Interviewer: The surface this binder covers is a mostly helical face of an anti-sigma factor antagonist from Acidobacteriota. The binder is a 67-residue minibinder.

The target sequence is: MSPRREKRNTVALEITLREQGDVTILDLNGRATIGLGNDLLNAKLRQVVDSGAKKLLINLAGMTQIDSSGISSVVRTFVTMERSNGSLKLLSPLGRVKEVLAVTRLLAAIPTFEDEAKALASFR

The starting binder is: MPPPFDDMEEFLRVLVRAERGELSPEELEEFIREYREYAEEVSEETNEIYASFLEILIEMLEEARRQ

In silico complex, binder last:
């Protein structure tokens, strides 16, 4: 008999943490909009900062939507890390997410990459 | 000395300096005043996404000033 695992049905945003060398990578999948998605994003970003991470790469390739609250969480994290001589960088924003980052002019202000290997190399 | 208003990289640098305590109360007040005027101009041009975002950044400067 194979027991069936129960899948969680309430998560609007899934966040996977990876590490490559001393770089912390957050893979974001889904939506960071008002409510649970933004709460999860904010809580995870806080945990990463509090753990002492100095090099943070946020992978946006799987993110389909972000609003002003999600953007605020990213910017607050960027400022906090820069204050402590760390760095926050972005990877592969696509579609609507890329448009929002362009309209807010953050694509020009936060280092943003389309290739993970190049992003990782930039932290040296 | 205020940064170019259309330079988001410079705005983020001002925020970082504020968080590091590198701005006097007078400098913080001047940046806040100038960025509020800029945000009002952006709102009058009906770029509401950008204007709302600028208000968020201005609030971050206000938080730093109150510390």
């Amino acid at each position: 008999m194979s027991p069936r695992r129960e899948k969680r049905n309430t998560v609007a945003l899934e966040i996977t943490l990876r590490e490559q060398g001393d770089v912390t990578i957050l893979d974001l999948n889904g939506r960071a909009t008002i409510g649970l998605g933004n709460d999860l994003l904010n809580a995870k970003l806080r945990q990463v900062v509090d753990s002492g991470a100095k090099k943070l790469l946020i992978n946006l390739a799987g993110m389909t939507q972000i609003d002003s609250s999600g953007i605020s969480s990213v910017v607050r994290t960027f400022v906090t890390m820069e204050r402590s001589n760390g760095s926050l960088k972005l990877l592969s924003p696509l579609g609507r997410v890329k448009e929002v980052l362009a309209v807010t002019r953050l694509l020009a202000a936060i280092p943003t990459f389309e290739d993970e290997a190049k992003a990782l190399a930039s932290f040296r | 000395m205020p940064p170019p208003f259309d330079d988001m990289e410079e705005f983020l640098r001002v925020l970082v300096r504020a968080e590091r305590g590198e701005l006097s109360p007078e400098e913080l007040e001047e940046f806040i005043r100038e960025y509020r005027e800029y945000a009002e101009e952006v709102s009058e041009e009906t770029n509401e996404i950008y204007a709302s975002f600028l208000e968020i950044l201005i609030e971050m400067l206000e938080e730093a000033r109150r510390q």

How do they meet?

Designer: Binder helices 1 and 3 lie across hydrophobic target residues, including Val75, Phe78, Val79 and Leu106, interspersed with Arg76, Arg83 and Arg105. Every structure and outcome here is computed, not measured. Each step makes swaps in the best binder so far, which we call the reference.

Interviewer: The first step pairs Thr46Val with Ile58Glu, both in helix 3, where neither old residue has a steady target contact. What would you expect?

Designer: Stronger predicted binding, so this becomes the reference. Val46 packs against target Val103, while Glu58 makes no steady contact. Binder Ile49 shifts from Val103 to target Ser68, Ile71 and Thr104, and two hydrogen bonds disappear elsewhere. Replacing threonine's hydroxyl with a methyl plausibly suits a hydrophobic neighbor, though either swap could contribute.

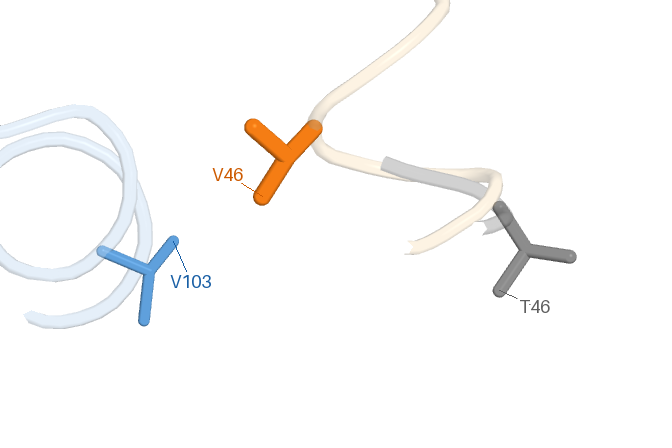
Thr46Val beside target Val103, with the old binder overlaid on the new pose, the old side chain gray, the new one orange and target residues blue. Throughout, dashed lines are the polar contacts of just the one model drawn; a bond that most other predictions lack is treated as absent in the text.

Interviewer: Now Met8Pro and Arg20Lys, in helix 1. Met8 touches target Arg105, Leu106 and Ala109; Arg20 lies against target Arg83 and hydrogen-bonds to the Glu82 backbone. Does this variant lose affinity?

Designer: Yes, the predicted loss is large, and the reference stands. Pro8 keeps only Arg105, and Lys20 keeps Arg83 but loses the hydrogen bond. Proline lacks methionine's reach and lysine lacks arginine's broad hydrogen-bonding group, so both may cost something.

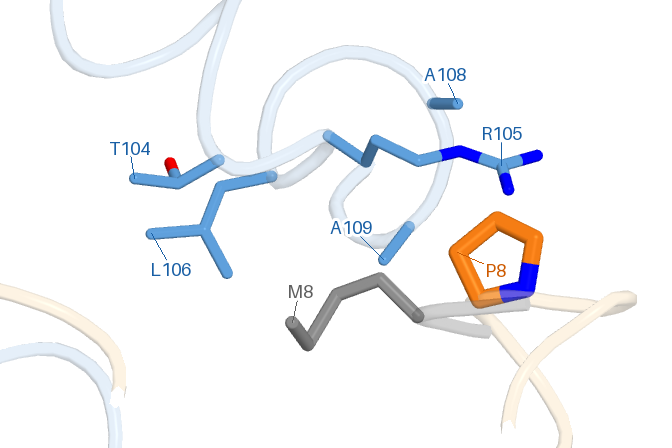
Met8Pro with target Arg105, Leu106 and Ala109.

Interviewer: Arg13 in helix 1 has no steady contact, and Phe53 in helix 3 sits against target Ile71, Val75 and Leu106. If I chose Arg13Lys with Phe53Leu, would it bind better or worse?

Designer: Better, by the prediction, and both swaps carry forward. Lys13 stays out of contact and Leu53 touches only Val75, while binder Ser52 gains a hydrogen bond to the backbone of target Ser68. Perhaps the smaller side chain lets the helix settle more comfortably, but the swaps aren't separated.

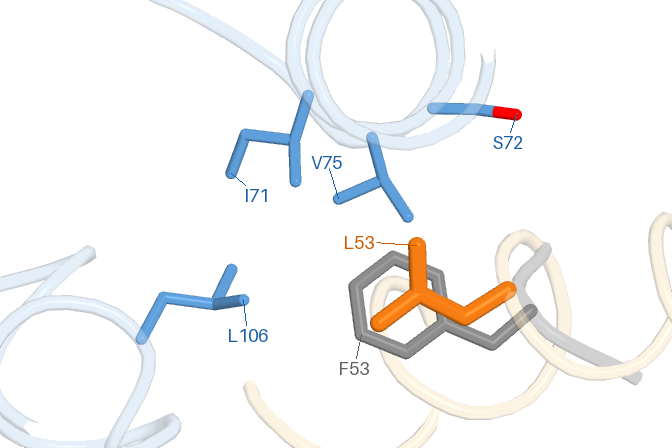
Phe53Leu with target Ile71, Ser72, Val75 and Leu106.

Interviewer: Take Phe5Glu, Met8Pro and Glu19Asp. Phe5, in the opening loop, grazes target Arg105. Met8 has the same three partners, and Glu19 in helix 1 rests on target Val79 and Arg83. Say whether these raise binding.

Designer: They don't; modelled binding falls, so none is kept. Asp19 retains both partners and adds a salt bridge to Arg83, but Glu5 has no steady contact and Pro8 only brushes Arg105. The lost hydrophobic packing probably outweighs the new charge pair.

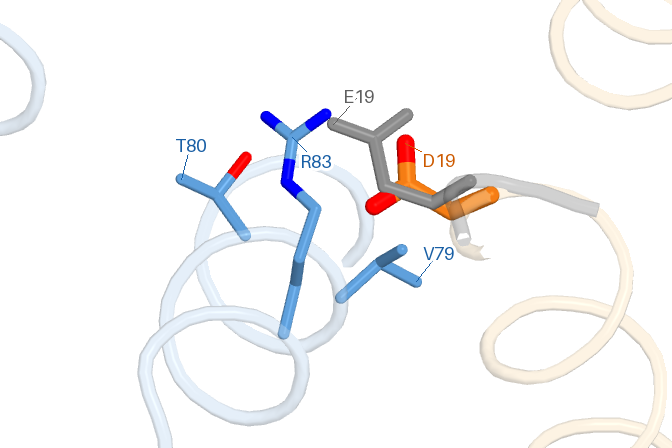
Glu19Asp with target Val79, Thr80 and Arg83.

Interviewer: Next are Met1Gln, Glu19Asp and Ser52Ala. Met1, at the loop's tip, has no steady partner, Glu19 is as before, and Ser52 in helix 3 touches and hydrogen-bonds to target Ser68. Briefly, the effect on binding?

Designer: A predicted improvement, giving a new reference. Gln1 remains free, and Ala52 still touches Ser68 without the hydrogen bond. Asp19 again forms the salt bridge with target Arg83. The shorter acid may position its charge better, and alanine generally favors helices, so the credit could be shared.

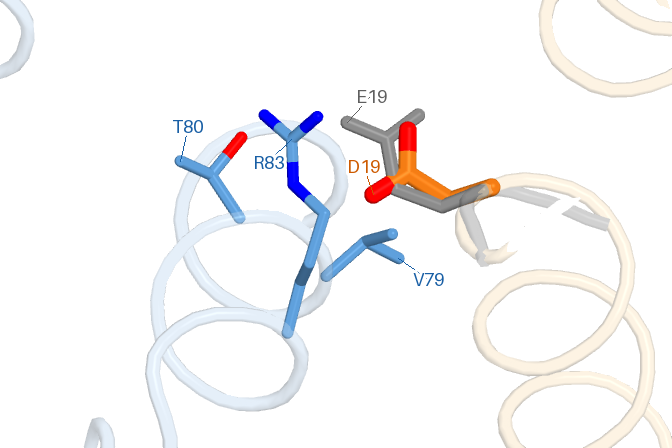
Glu19Asp beside target Val79, Thr80 and Arg83.

Interviewer: Glu9 in helix 1 lies against target Ala109, and Tyr35 in helix 2 has no steady contact. Would Glu9Gly with Tyr35Phe bind any differently?

Designer: Yes, more strongly in the model, so it becomes the reference. Gly9 hardly reaches Ala109, and Phe35 stays off the target. Binder Val46 adds target Thr104, while Met8 loses Ala109. These contacts don't readily explain the gain.

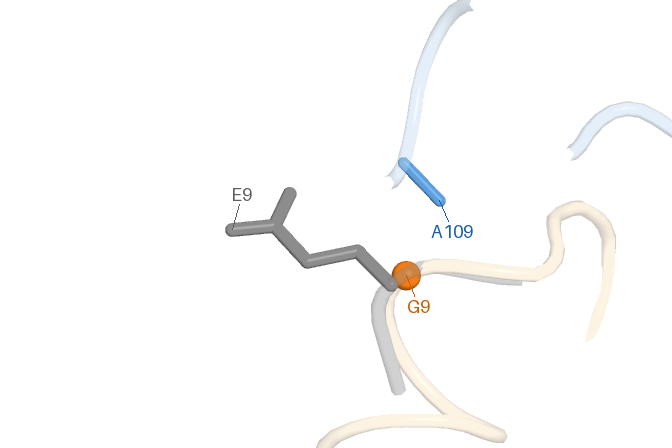
Glu9Gly with target Ala109.

Interviewer: What would you expect from Pro2Leu with Met8Pro? Pro2 in the loop has no steady partner, and Met8 now touches target Arg105 and Leu106.

Designer: Expect weaker binding; the reference stays. Leu2 makes no steady contact, and Pro8 loses Leu106, although binder Leu12 picks up target Ile110. With position 2 off the interface, proline at 8 is the likelier cause.

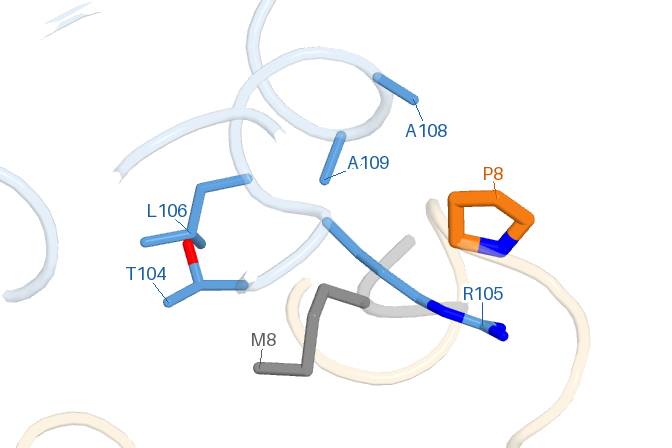
Met8Pro beside target Arg105, Leu106 and Ala109.

Interviewer: Pair Met8Pro with Leu12Val. Met8 has those same two partners, and Leu12, a turn along helix 1, packs against target Phe78 and Ala109. Is affinity lost?

Designer: Yes, predicted affinity drops, and neither swap is kept. Pro8 holds only Arg105. Val12 retains both partners, but binder Val16 loses target Val79. Shortening two neighboring hydrophobic side chains may loosen the helix's fit.

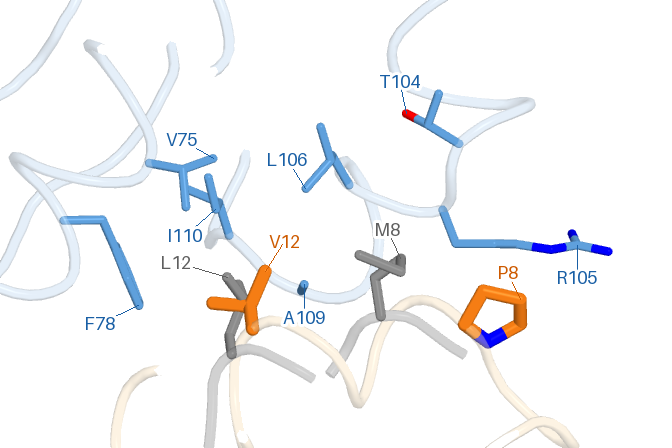
Leu12Val and Met8Pro with target Phe78, Arg105, Leu106 and Ala109.

Interviewer: In helix 3, Val46 touches target Val103 and Thr104, and Ile56 now touches target Val75 and Arg76. Is Val46Ile with Ile56Val better or worse than the reference?

Designer: Much worse, as computed, so we keep the reference. Ile46 loses Thr104 and Val56 loses Val75. Each changes by just one carbon, which suggests a close fit: extra bulk may sit badly at 46, while 56 may fall short of its hydrophobic partner.

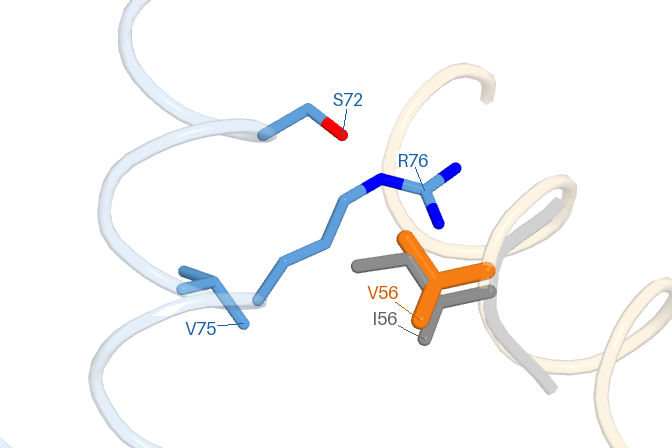
Ile56Val with target Ser72, Val75 and Arg76.

Interviewer: Asp19 touches target Val79 and forms a salt bridge with Arg83. Glu59 in helix 3 forms another with target Arg76. Say whether Asp19Gln with Glu59Gln raises binding.

Designer: It doesn't; it lowers predicted binding, and both acids stay. Gln19 touches Val79 and Arg83 and hydrogen-bonds to target Thr80, while Gln59 hydrogen-bonds to Arg76. Both salt bridges are gone, and neutral amides seem to be poorer partners for these positive residues.

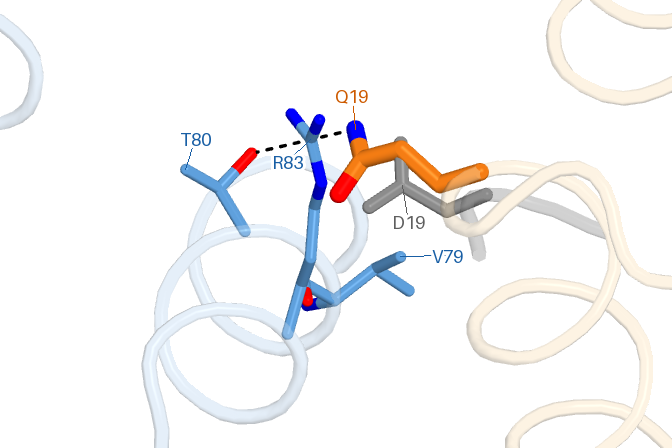
Asp19Gln with target Val79, Thr80 and Arg83.

Interviewer: Consider Met8Pro, Leu12Val and Arg65Lys. Met8 touches target Arg105 and Leu106, Leu12 touches target Phe78 and Ala109, and Arg65, late in helix 3, has no steady contact. In short, what happens to binding?

Designer: It is predicted to suffer, leaving the reference unchanged. Pro8 only grazes Arg105, Val12 keeps its partners, and Lys65 is uninvolved. The helix 1 pair already lost on its own, so it probably accounts for this too.

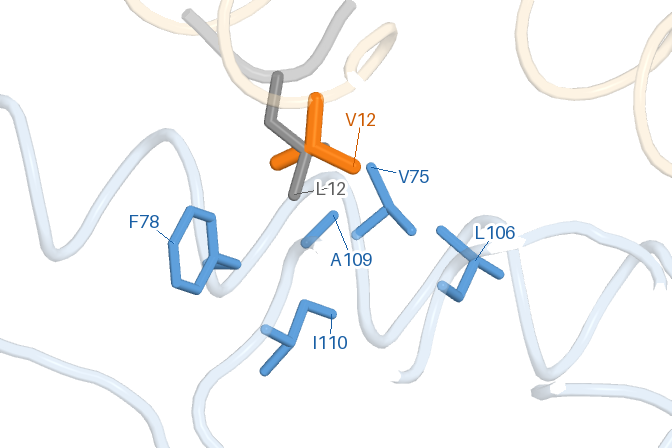
Leu12Val with target Val75, Phe78, Leu106, Ala109 and Ile110.

Interviewer: In helix 3, Ile49 contacts target Ser68, Ile71 and Thr104. Tyr50 packs against Thr104 and hydrogen-bonds to its backbone, and Leu53 touches target Val75. Would Ile49Leu, Tyr50Trp and Leu53Val together change binding?

Designer: Yes, it is predicted to be far weaker, and all three are dropped. The binder can't be placed reliably, so there are no new contacts to trust. Reshaping three close neighbors may spoil the fit even though all remain largely hydrophobic.

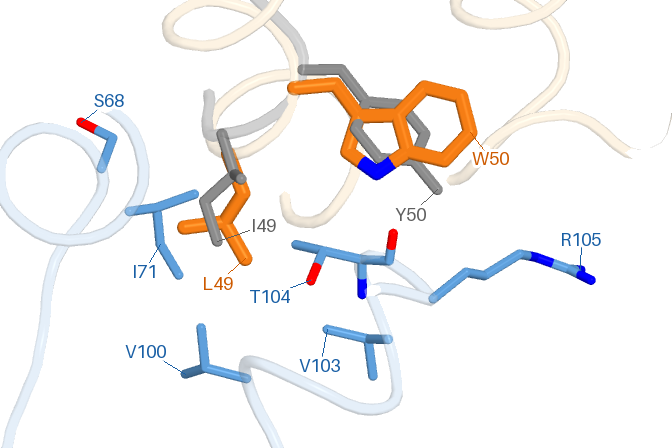
Ile49Leu and Tyr50Trp with target Ser68, Ile71, Val103 and Thr104.

Interviewer: What would you expect from Leu12Val, Arg20Lys and Glu44Arg? Leu12 meets target Phe78 and Ala109, Arg20 hydrogen-bonds to the backbone of target Glu82, and Glu44 in helix 3 has no steady partner.

Designer: Expect much weaker binding, so the reference holds. The modelled pose is too uncertain to explain why. Two helix 1 contacts could be weakened, or the charge reversal at 44 could disturb the binder itself.

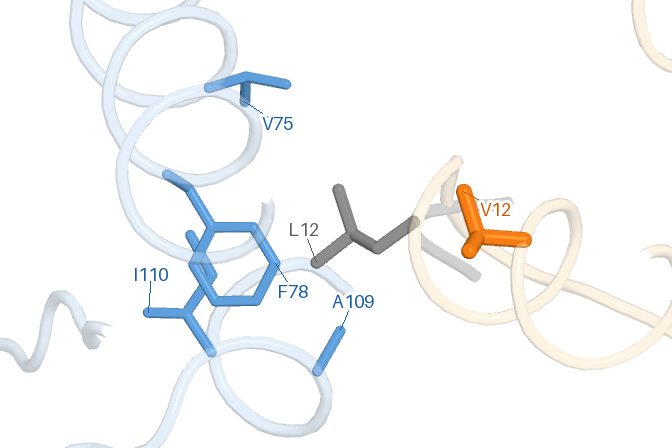
Leu12Val overlaid on the earlier design's pose, with target Val75, Phe78, Ala109 and Ile110.

Interviewer: Now Ile49Thr and Ile56Asp. Ile49 sits against target Ser68, Ile71 and Thr104, and Ile56 against target Val75 and Arg76. Does the variant lose affinity?

Designer: Yes, heavily in the prediction, and it is set aside. Thr49 loses Ser68. Asp56 gives up Val75, hydrogen-bonds to target Ser72 and forms a salt bridge with Arg76, while binder Glu59 loses its own. Binder Leu53 adds Ser72. So one salt bridge merely replaces another, and the lost hydrophobic packing probably goes unpaid for.

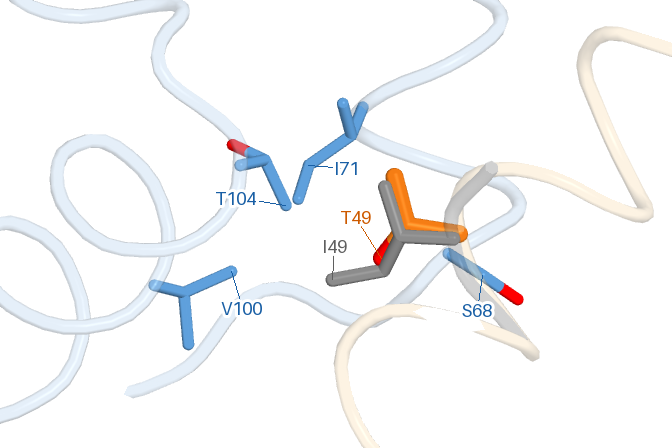
Ile49Thr with target Ser68, Ile71, Val100 and Thr104.

Interviewer: Suppose I combine Met8Pro, Leu12Val and Arg20Lys. The old residues hold target Arg105 and Leu106, Phe78 and Ala109, and the Glu82 backbone, respectively. Better or worse?

Designer: Worse; computed binding drops, and the reference remains. Pro8 loses Leu106, Val12 keeps its partners, and Lys20 only skims target Glu82 and Arg83. Binder Val16 gains target Phe78, but Leu15 loses Val79. Helix 1 seems to sit less snugly, though no single swap can be blamed.

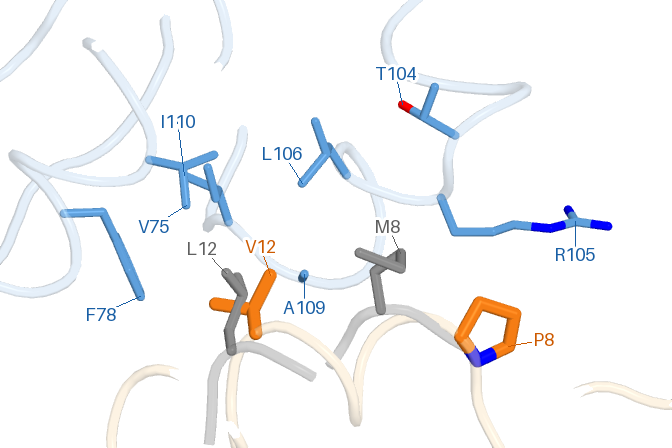
Leu12Val and Met8Pro beside target Phe78, Arg105, Leu106 and Ala109.

Interviewer: In helix 3, Glu45 brushes target Arg96 and Val100, and Tyr50 has its packing and backbone hydrogen bond with target Thr104. Say whether Glu45Asp with Tyr50Val raises binding.

Designer: It doesn't; predicted binding falls sharply, and neither is kept. Both new residues lack steady contacts, and binder Val46 loses Thr104 too, although Leu12 gains target Ile110. Valine has neither tyrosine's ring nor its hydroxyl, making position 50 the likelier cause.

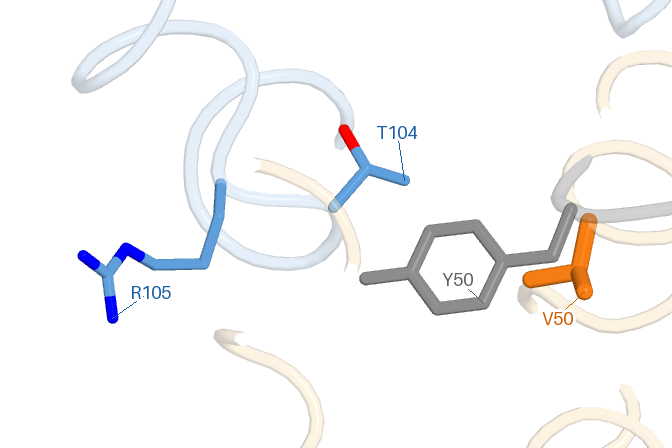
Tyr50Val with target Thr104 and Arg105.

Interviewer: Which design comes out best overall?

Designer: The reference from step six. It carries Met1Gln, Glu9Gly, Arg13Lys, Glu19Asp, Tyr35Phe, Thr46Val, Ser52Ala, Phe53Leu and Ile58Glu. Its modelled interface is confident, and it is predicted to bind far better than the start.

Its sequence is: QPPPFDDMGEFLKVLVRADRGELSPEELEEFIREFREYAEEVSEEVNEIYAALLEILEEMLEEARRQ

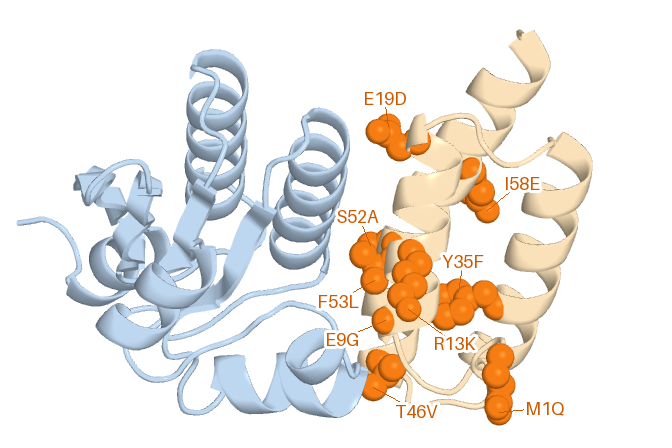
The final complex, with the target pale blue, the binder pale orange and side chains that differ from the start shown as orange spheres.

Interviewer: So what does this target want from a binder?

Designer: The predictions favor closely fitted hydrophobic side chains on two helices. On binder helix 1, Met8 reaches target Leu106, Leu12 covers Phe78 and Ala109, and Leu15 and Val16 cover Val79. On helix 3, Val46 meets target Val103 and Thr104, Ile49 meets Ile71, Ala52 rests on Ser68, and Leu53 and Ile56 cover Val75.

They also favor acids at binder positions 19 and 59, facing target Arg83 and Arg76, with Arg20 and Tyr50 hydrogen-bonding to the target backbone at Glu82 and Thr104.

They weigh against proline at 8, shorter side chains at 12, 50 or 56, lysine at 20, polar residues at 49 and 56, and neutralizing the two acids. Every step combines swaps, so these are patterns across variants, and the effect of any one swap remains an inference.